A leucine beside a proline, in a loop ringed by binder side chains, is the landmark of this site on a BLUF domain-containing protein from Vibrio. The binder is a helical miniprotein of 90 residues.

Target sequence: MSRGNKMKLTKLIYTSSMSDKCNLDEIDNILAEAIGRNASKNITGVLYYSNHYFFQCLEGENKDIEEVFTLIEKDKRHTNIMVVEKAPIATRQFGEWAMAYILQSPLLVPMHQRLMDSDEFDPRLITPTNAHLLLEELKNYLPKAYLATLQ

Starting binder: MKLRAKSREEAIQLIFSLGGMLGQFFAKSGDEESYKRNKEFVERAKKQLAENKDSTTVDVSKEDMEEILKVLKAFFPPLYEKLKKYVVED

The two are predicted to dock like this:
């Protein structure tokens, strides 16, 4: 089984609504589960949370993406799943991350106003075009040290 | 030392997002001691905000603030520049 960048990779971008009873404290558990699941299937990606909505990009072999998405669809911690795009890709954008995580923050530039002309993240305004732009912005907020610089 | 926001909502967002980004960084780095200290910092900050529902500031020990600023300056420079605007020395 190949893990290389030359495999046929699929990118899946979707949004969802966090359950009414979930809160920011529960996101750590969601992230830990996603990291374990994604690593075991050679899936990489990013999770963005803002205004009770999730925005997620998954990258991997199509069969693995479909298996994980079936589990995601059954997860009661979110609802209203909307697929923005599912398409083949040549290379991974978040290949060093089983699941990177970014929370909307006053420390970030105001991405929603620039990319979707909205004060808040709104899944109904997401298109493949502005989703790609959002992913580029999110990547810029991940730590700059992808190599083993801690040693 | 303190982190002073313009509103309670902003203070909450600041604490949760800072905690999440640093937690992810320490976890990926394999630094269990810093990961634990970060979680403790977040819990202390959340407790302060819960106990005083009118507060827009969070007390942060000098040790915690220095560690946070050091990590952001080295690994998250744009966030470092933004966070400095919230820091109040006392």
């Amino acid at each position: 089984m190949s893990r290389g960048n030359k495999m046929k990779l699929t990118k899946l971008i979707y949004t969802s609504s966090m359950s009414d009873k979930c809160n920011l404290d529960e996101i750590d558990n969601i992230l830990a589960e996603a990291i374990g699941r994604n690593a075991s299937k050679n899936i990489t990606g990013v999770l963005y949370y803002s205004n009770h909505y999730f925005f997620q990009c998954l990258e991997g072999e199509n069969k693995d993406i479909e298996e994980v998405f079936t589990l995601i669809e059954k997860d009661k911690r979110h609802t209203n799943i909307m697929v923005v795009e599912k398409a083949p890709i040549a290379t991974r954008q978040f290949g060093e991350w089983a699941m990177a995580y970014i929370l909307q923050s006053p420390l970030l530039v105001p991405m929603h106003q620039r990319l979707m002309d909205s004060d808040e993240f709104d899944p109904r305004l997401i298109t493949p075009t502005n989703a790609h732009l959002l992913l580029e912005e999110l990547k810029n907020y991940l730590p700059k040290a992808y190599l083993a610089t801690l040693q | 030392m303190k982190l002073r926001a313009k509103s309670r909502e902003e203070a909450i967002q600041l604490i949760f997002s800072l905690g999440g980004m640093l937690g992810q960084f320490f976890a990926k780095s394999g630094d269990e001691e810093s990961y634990k200290r970060n979680k403790e910092f977040v819990e202390r900050a959340k407790k302060q905000l819960a106990e005083n529902k009118d507060s827009t500031t969070v007390d942060v020990s000098k040790e915690d603030m220095e560690e946070i600023l050091k990590v952001l300056k080295a690994f998250f420079p744009p966030l470092y520049e933004k966070l400095k605007k919230y820091v109040v020395e006392d």

All structures and binding effects here are predictions from modelled interfaces, and none is measured. Residues numbered above 90 are the target's; lower numbers are the binder's unless marked otherwise.

## Round 1: four side chains

Think of p.Phe16Leu/p.Phe25Met/p.Lys28Ala/p.Phe75Tyr as a predicted downgrade to binding. In helix 1, Leu16 leaves target Leu24, Met25 loses Pro143, and Ala28 gives up both Trp97 and a hydrogen bond to the Glu96 backbone. Tyr75, in helix 3, keeps its predecessor's contacts with Lys144 and Ala145. The helix 1 losses probably matter, but none is isolated.

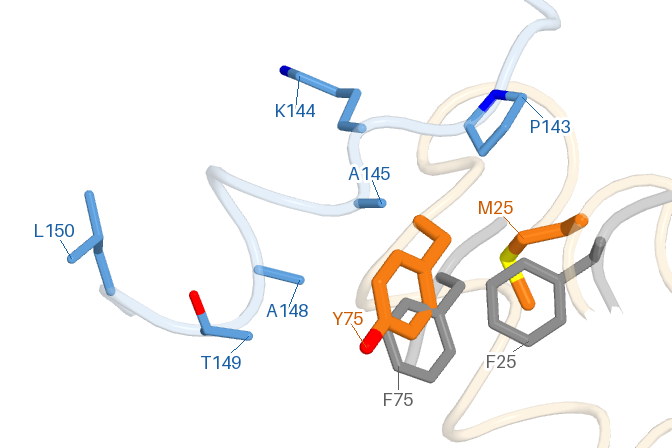
The p.Phe75Tyr and p.Phe25Met edits near Pro143, Lys144 and Ala145, with old side chains gray, new ones orange and target residues blue. Throughout, dashed lines are the polar contacts of just the one model drawn; the text follows the consensus of the predictions, so the two can differ.

## Round 2: position 14

With p.Leu14Ala, the binder's predicted hold on the target loosens sharply. Leu14, in helix 1, lies against Pro106 and Leu107, whereas the variant cannot be placed reliably. A methyl group is probably too small to cover this nonpolar patch.

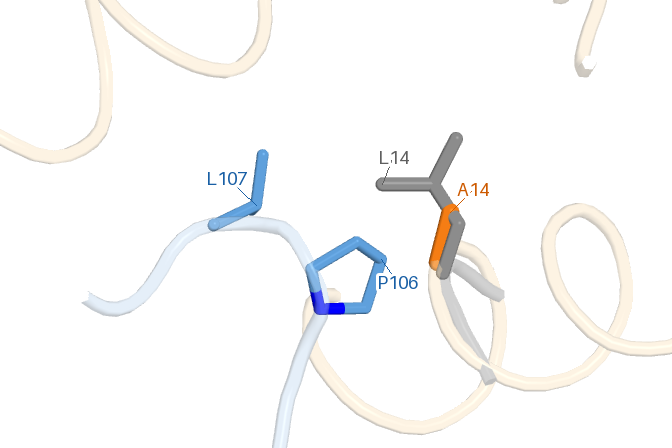
The p.Leu14Ala variant laid onto the earlier pose, beside Pro106 and Leu107.

## Round 3: position 79

For p.Leu79Phe, predicted binding heads steeply downward. Leu79, in helix 4, nestles against Leu107 and Tyr141; with phenylalanine, no dependable binding arrangement emerges. The rigid ring may be too bulky for this space.

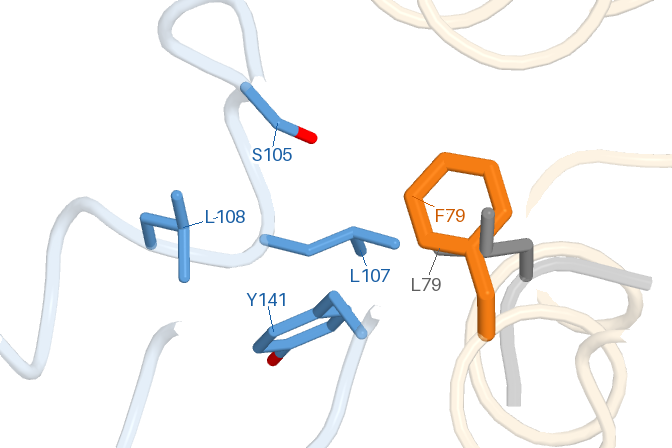
The p.Leu79Phe edit near Leu107 and Tyr141.

## Round 4: leucine and phenylalanines

The affinity of the p.Leu14Phe/p.Phe25Val/p.Phe75Leu/p.Phe76Ser variant is estimated to be far lower than that of the best design so far, and its placement is uncertain. It enlarges the side chain facing Pro106 and Leu107 while removing the rings that meet Pro143 (Phe25 and loop residue Phe76) and Ala145 (Phe75). Crowding or lost nonpolar surface could each be responsible.

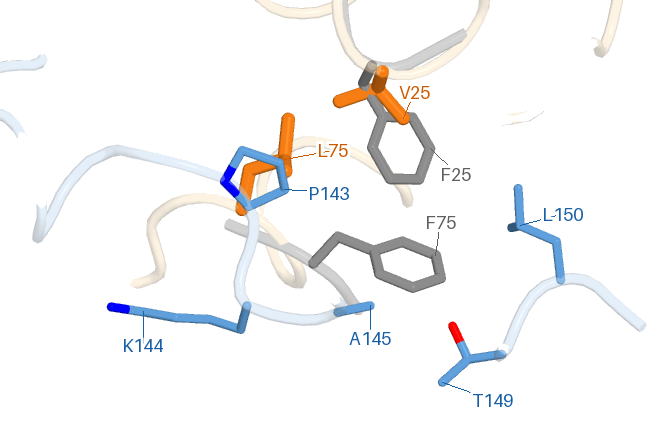
The p.Phe75Leu and p.Phe25Val edits laid onto the earlier pose, near Pro143, Lys144 and Ala145.

## Round 5: position 79 again

If p.Leu79Val is made, the binder is predicted to bind much better. Valine still meets Leu107 and Tyr141. Elsewhere, Phe16 reaches target Asp25 and Leu18 reaches Leu107, while Ser17 loses its packing against Leu103 and Ser105, and Tyr86 leaves Leu107. Together with the phenylalanine result, this suggests a tight space where a smaller side chain lets the binder settle. The edit is carried forward.

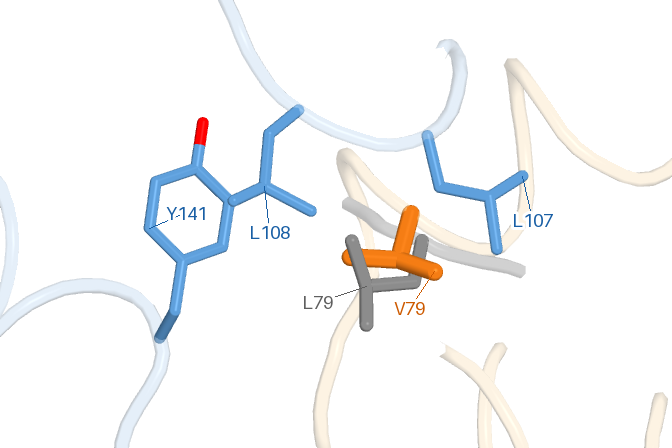
The p.Leu79Val edit near Leu107, Leu108 and Tyr141.

## Round 6: position 17

Think of p.Ser17Asn as a large downgrade to predicted binding. Ser17, in helix 1, hydrogen-bonds to Ser105. Asparagine bonds to the Leu103 backbone instead and presses against Ser105 and Leu107. Despite these new contacts, the larger amide probably fits this stretch of loop less well than a small hydroxyl.

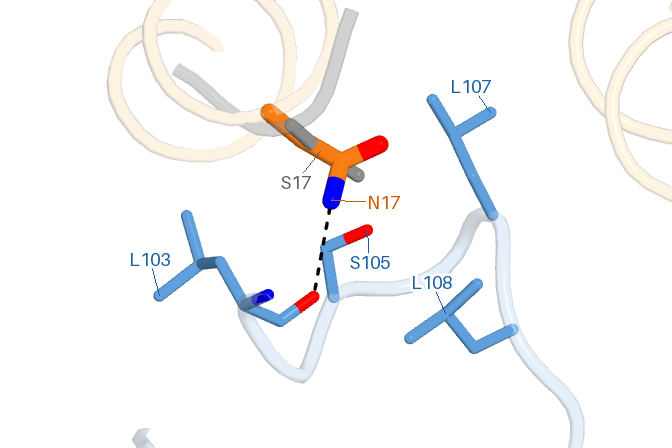
The p.Ser17Asn edit near Leu103, Ser105 and Leu107.

## Round 7: position 16

With p.Phe16Val, the modelled hold on the target loosens. The phenylalanine ring extends to Leu24 and Asp25 in a target helix, whereas valine meets only Leu103. Like leucine in round 1, it appears to lack the reach.

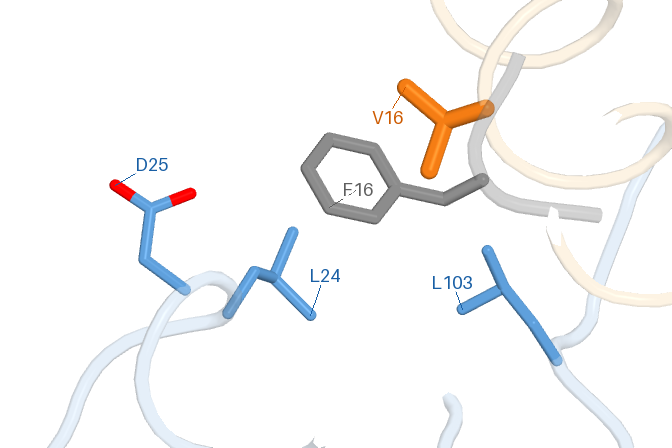
The p.Phe16Val edit near target Leu24, Asp25 and Leu103.

## Round 8: helices 1 and 4

For p.Glu10Asp/p.Ala11Leu/p.Gln13Asn/p.Lys82Gly, the predicted direction of binding is downward. Asp10 keeps Pro106, and position 11 still has no lasting contact. Asn13 trades Ser105 and Pro106 for a hydrogen bond to Gln104, while Gly82 only grazes Leu107, which the lysine lay against. Met21 and Tyr86 gain contacts, but Leu18 leaves Leu107, and target Asp25 loses both Phe16 and its salt bridge with Lys46. These losses may outweigh the gains, though no single edit can be blamed.

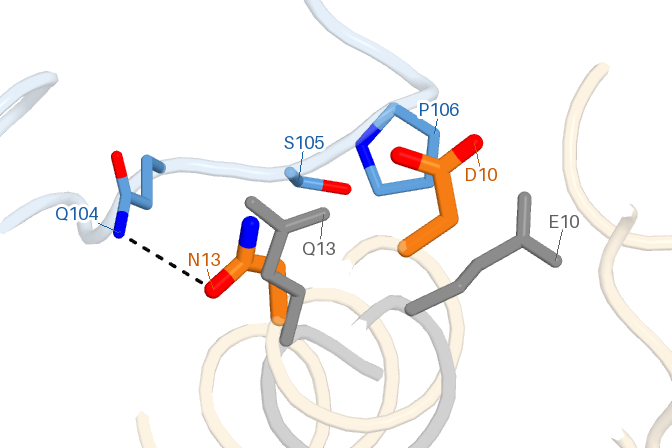
The p.Gln13Asn and p.Glu10Asp edits near Gln104, Ser105 and Pro106.

## Round 9: position 24

The p.Gln24Phe variant's estimated affinity is far below that of the best design so far. Gln24, in helix 1, rests against Trp97 and Tyr101 and hydrogen-bonds to the Tyr101 backbone. Phenylalanine meets Trp97, Met99 and Ala100 but cannot make that bond. The backbone of this target strand apparently needs a polar partner.

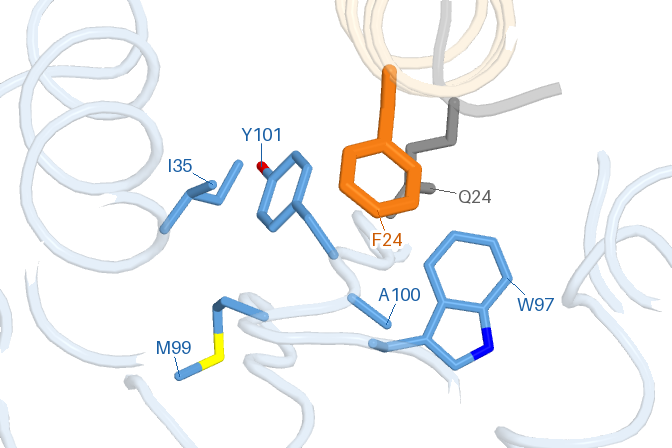
The p.Gln24Phe edit near Trp97, Met99, Ala100 and Tyr101.

## Round 10: position 16 again

If p.Phe16Tyr is made, the binder is expected to bind better. The ring stays against target Leu24 and Asp25, and the variant adds a hydrogen bond to that Asp25. A hydroxyl is a good donor for a carboxylate, which likely explains the gain. Tyr16 is carried forward.

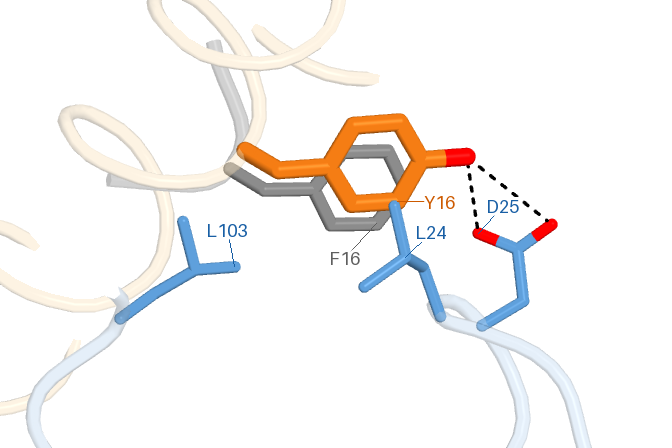
The p.Phe16Tyr edit near target Leu24, Asp25 and Leu103.

## Round 11: across three helices

Think of p.Glu10Asp/p.Leu14Ile/p.Phe75Asp/p.Tyr86His as a predicted upgrade to binding. Asp10 keeps Pro106. Ile14 covers Pro106 and Leu107, where leucine by now meets only Leu107. Position 75 exchanges ring contact with Tyr146 for a hydrogen bond to the Ala145 backbone. His86, in helix 4, brushes Pro106, as tyrosine did, and also Leu107. Ser29 gains a backbone hydrogen bond to Tyr146. The credit cannot be divided, and all four edits are carried forward.

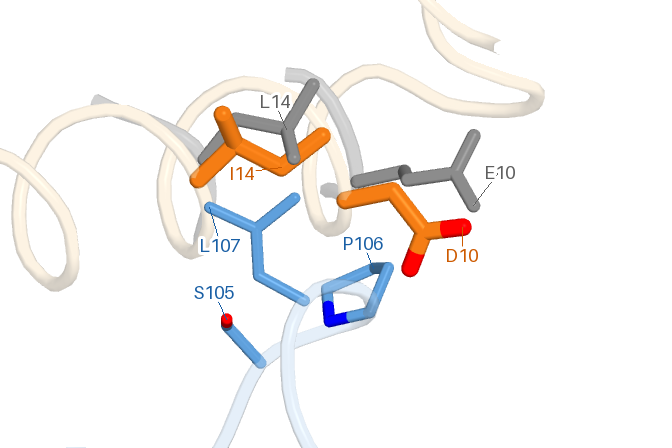
The p.Leu14Ile and p.Glu10Asp edits near Ser105, Pro106 and Leu107.

## Round 12: position 13

With p.Gln13Asp, the predicted hold is essentially unchanged. Aspartate keeps this helix 1 position's contact with Ser105 and adds Leu103, while Ser29 loses its bond to Tyr146. The changes may roughly cancel, and Gln13 stays.

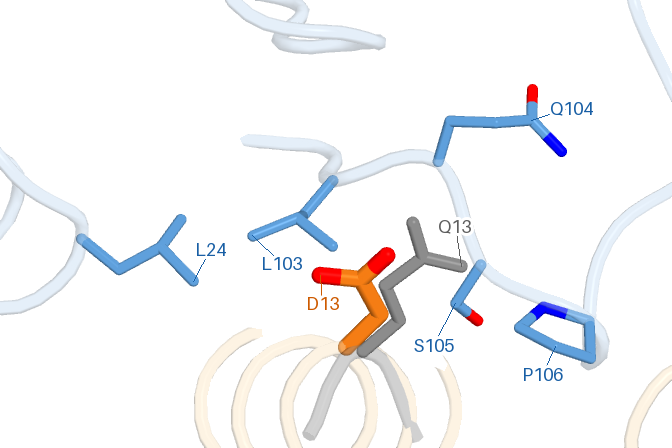
The p.Gln13Asp edit near Leu103, Gln104 and Ser105.

## Round 13: position 26

For p.Phe26Leu, computed binding moves sharply downward. Neither side chain at this helix 1 position makes lasting contact with the target, and the only interface loss is Phe76 leaving Leu142. The contacts hardly explain so large a drop; Phe26 may support the binder's own fold.

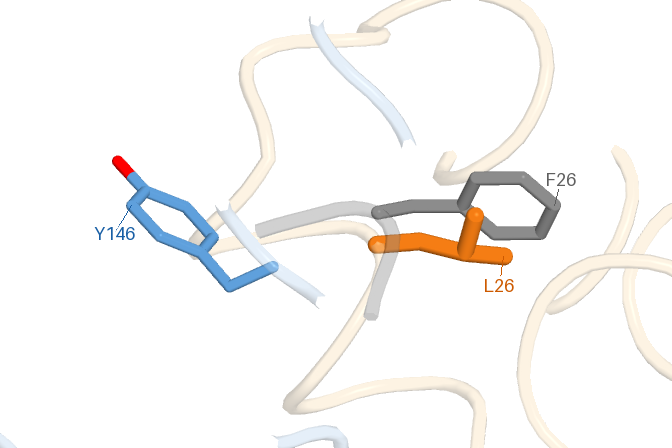
The p.Phe26Leu edit, shown with Tyr146.

## Round 14: helices 1 and 3

The affinity estimated for p.Ile12Val/p.Phe26Ile/p.Lys28Thr/p.Asp75Arg is far lower than that of the best design so far, and the variant cannot be positioned with confidence. Ile12 only skims target Leu24, but Lys28 bonds to the Glu96 backbone and lies along Trp97 and Tyr146, a span threonine is unlikely to cover. The variant also replaces Phe26 and reverses the charge facing Ala145, so several causes are plausible.

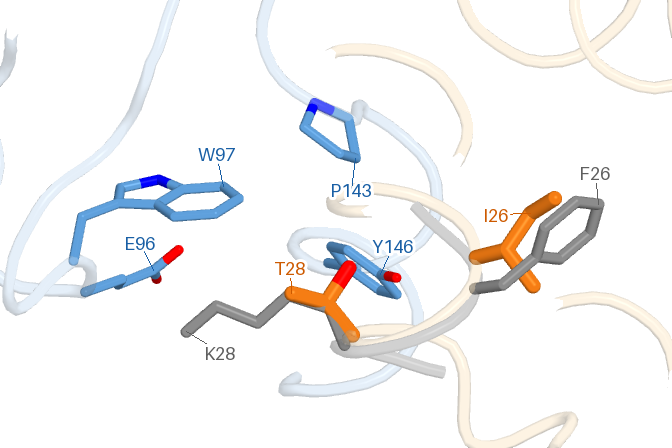
The p.Lys28Thr and p.Phe26Ile edits laid onto the earlier pose, near Glu96, Trp97 and Tyr146.

## Round 15: position 25

If p.Phe25Tyr is made, the binder is predicted to bind about equally well. Either ring rests against Pro143. The backbone hydrogen bonds from positions 25 and 29 to Tyr146 disappear, while Tyr16 gains Leu103 and Gln24 gains Pro143. Here the hydroxyl finds no target partner, and Phe25 stays.

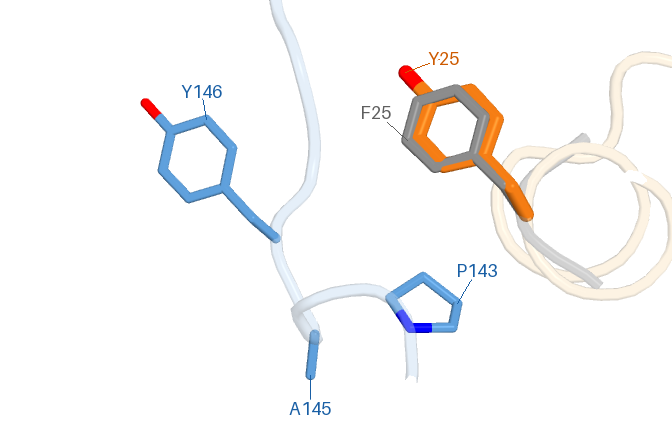
The p.Phe25Tyr edit near Pro143, Ala145 and Tyr146.

## Round 16: position 75

Think of p.Asp75Gln as a large predicted downgrade. Aspartate hydrogen-bonds to the Ala145 backbone, whereas glutamine keeps no lasting contact. The binder shifts, Ser29 loses its bond to Tyr146, and Tyr16 picks up Leu103. A short carboxylate probably suits this backbone better than a longer, neutral amide, although earlier designs manage with a ring here.

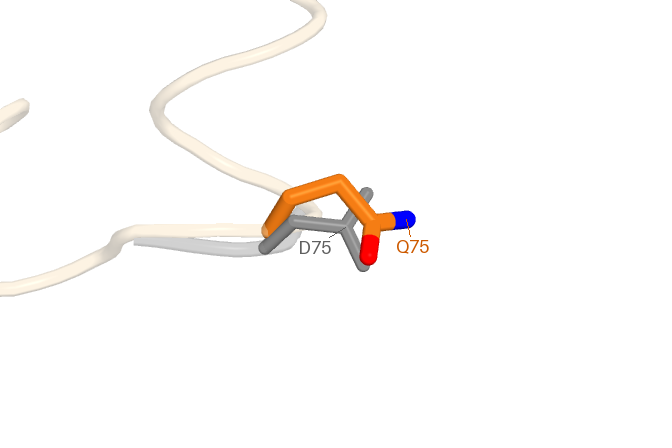
The p.Asp75Gln edit with the old binder laid onto the new pose, where no target residue is close enough to be drawn.

## The design and its target

The best design overall comes from round 11 and carries p.Glu10Asp/p.Leu14Ile/p.Phe16Tyr/p.Phe75Asp/p.Leu79Val/p.Tyr86His. It is predicted to bind far better than the starting binder, with a confidently modelled interface.

Final binder: MKLRAKSREDAIQIIYSLGGMLGQFFAKSGDEESYKRNKEFVERAKKQLAENKDSTTVDVSKEDMEEILKVLKADFPPVYEKLKKHVVED

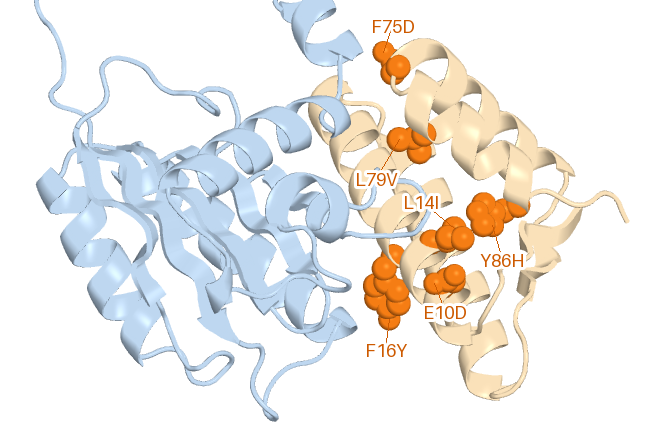
The whole final complex, with the target pale blue, the binder pale orange and side chains that differ from the start as orange spheres.

The predictions favor closely fitted aliphatic side chains around Pro106, Leu107 and Tyr141: isoleucine or leucine at 14 and valine at 79, supported by Leu18, Met21, Lys82 and Leu83. They favor tyrosine at 16 for target Leu24 and Asp25, with Lys46 supplying a salt bridge. Polar contacts come from a small serine at 17 for Ser105, glutamine at 24 for the Tyr101 backbone and aspartate at 75 for the Ala145 backbone. Rings at 25 and 76 and the long Lys28 remain beside Pro143 and Trp97, though they are removed only in combined edits.

The predictions argue against shrinking 14 to alanine or 16 to valine, enlarging 17 or 79, putting a nonpolar ring at 24, and exchanging Asp75 for glutamine. They also favor keeping Phe26, even though it has no lasting contact with the target.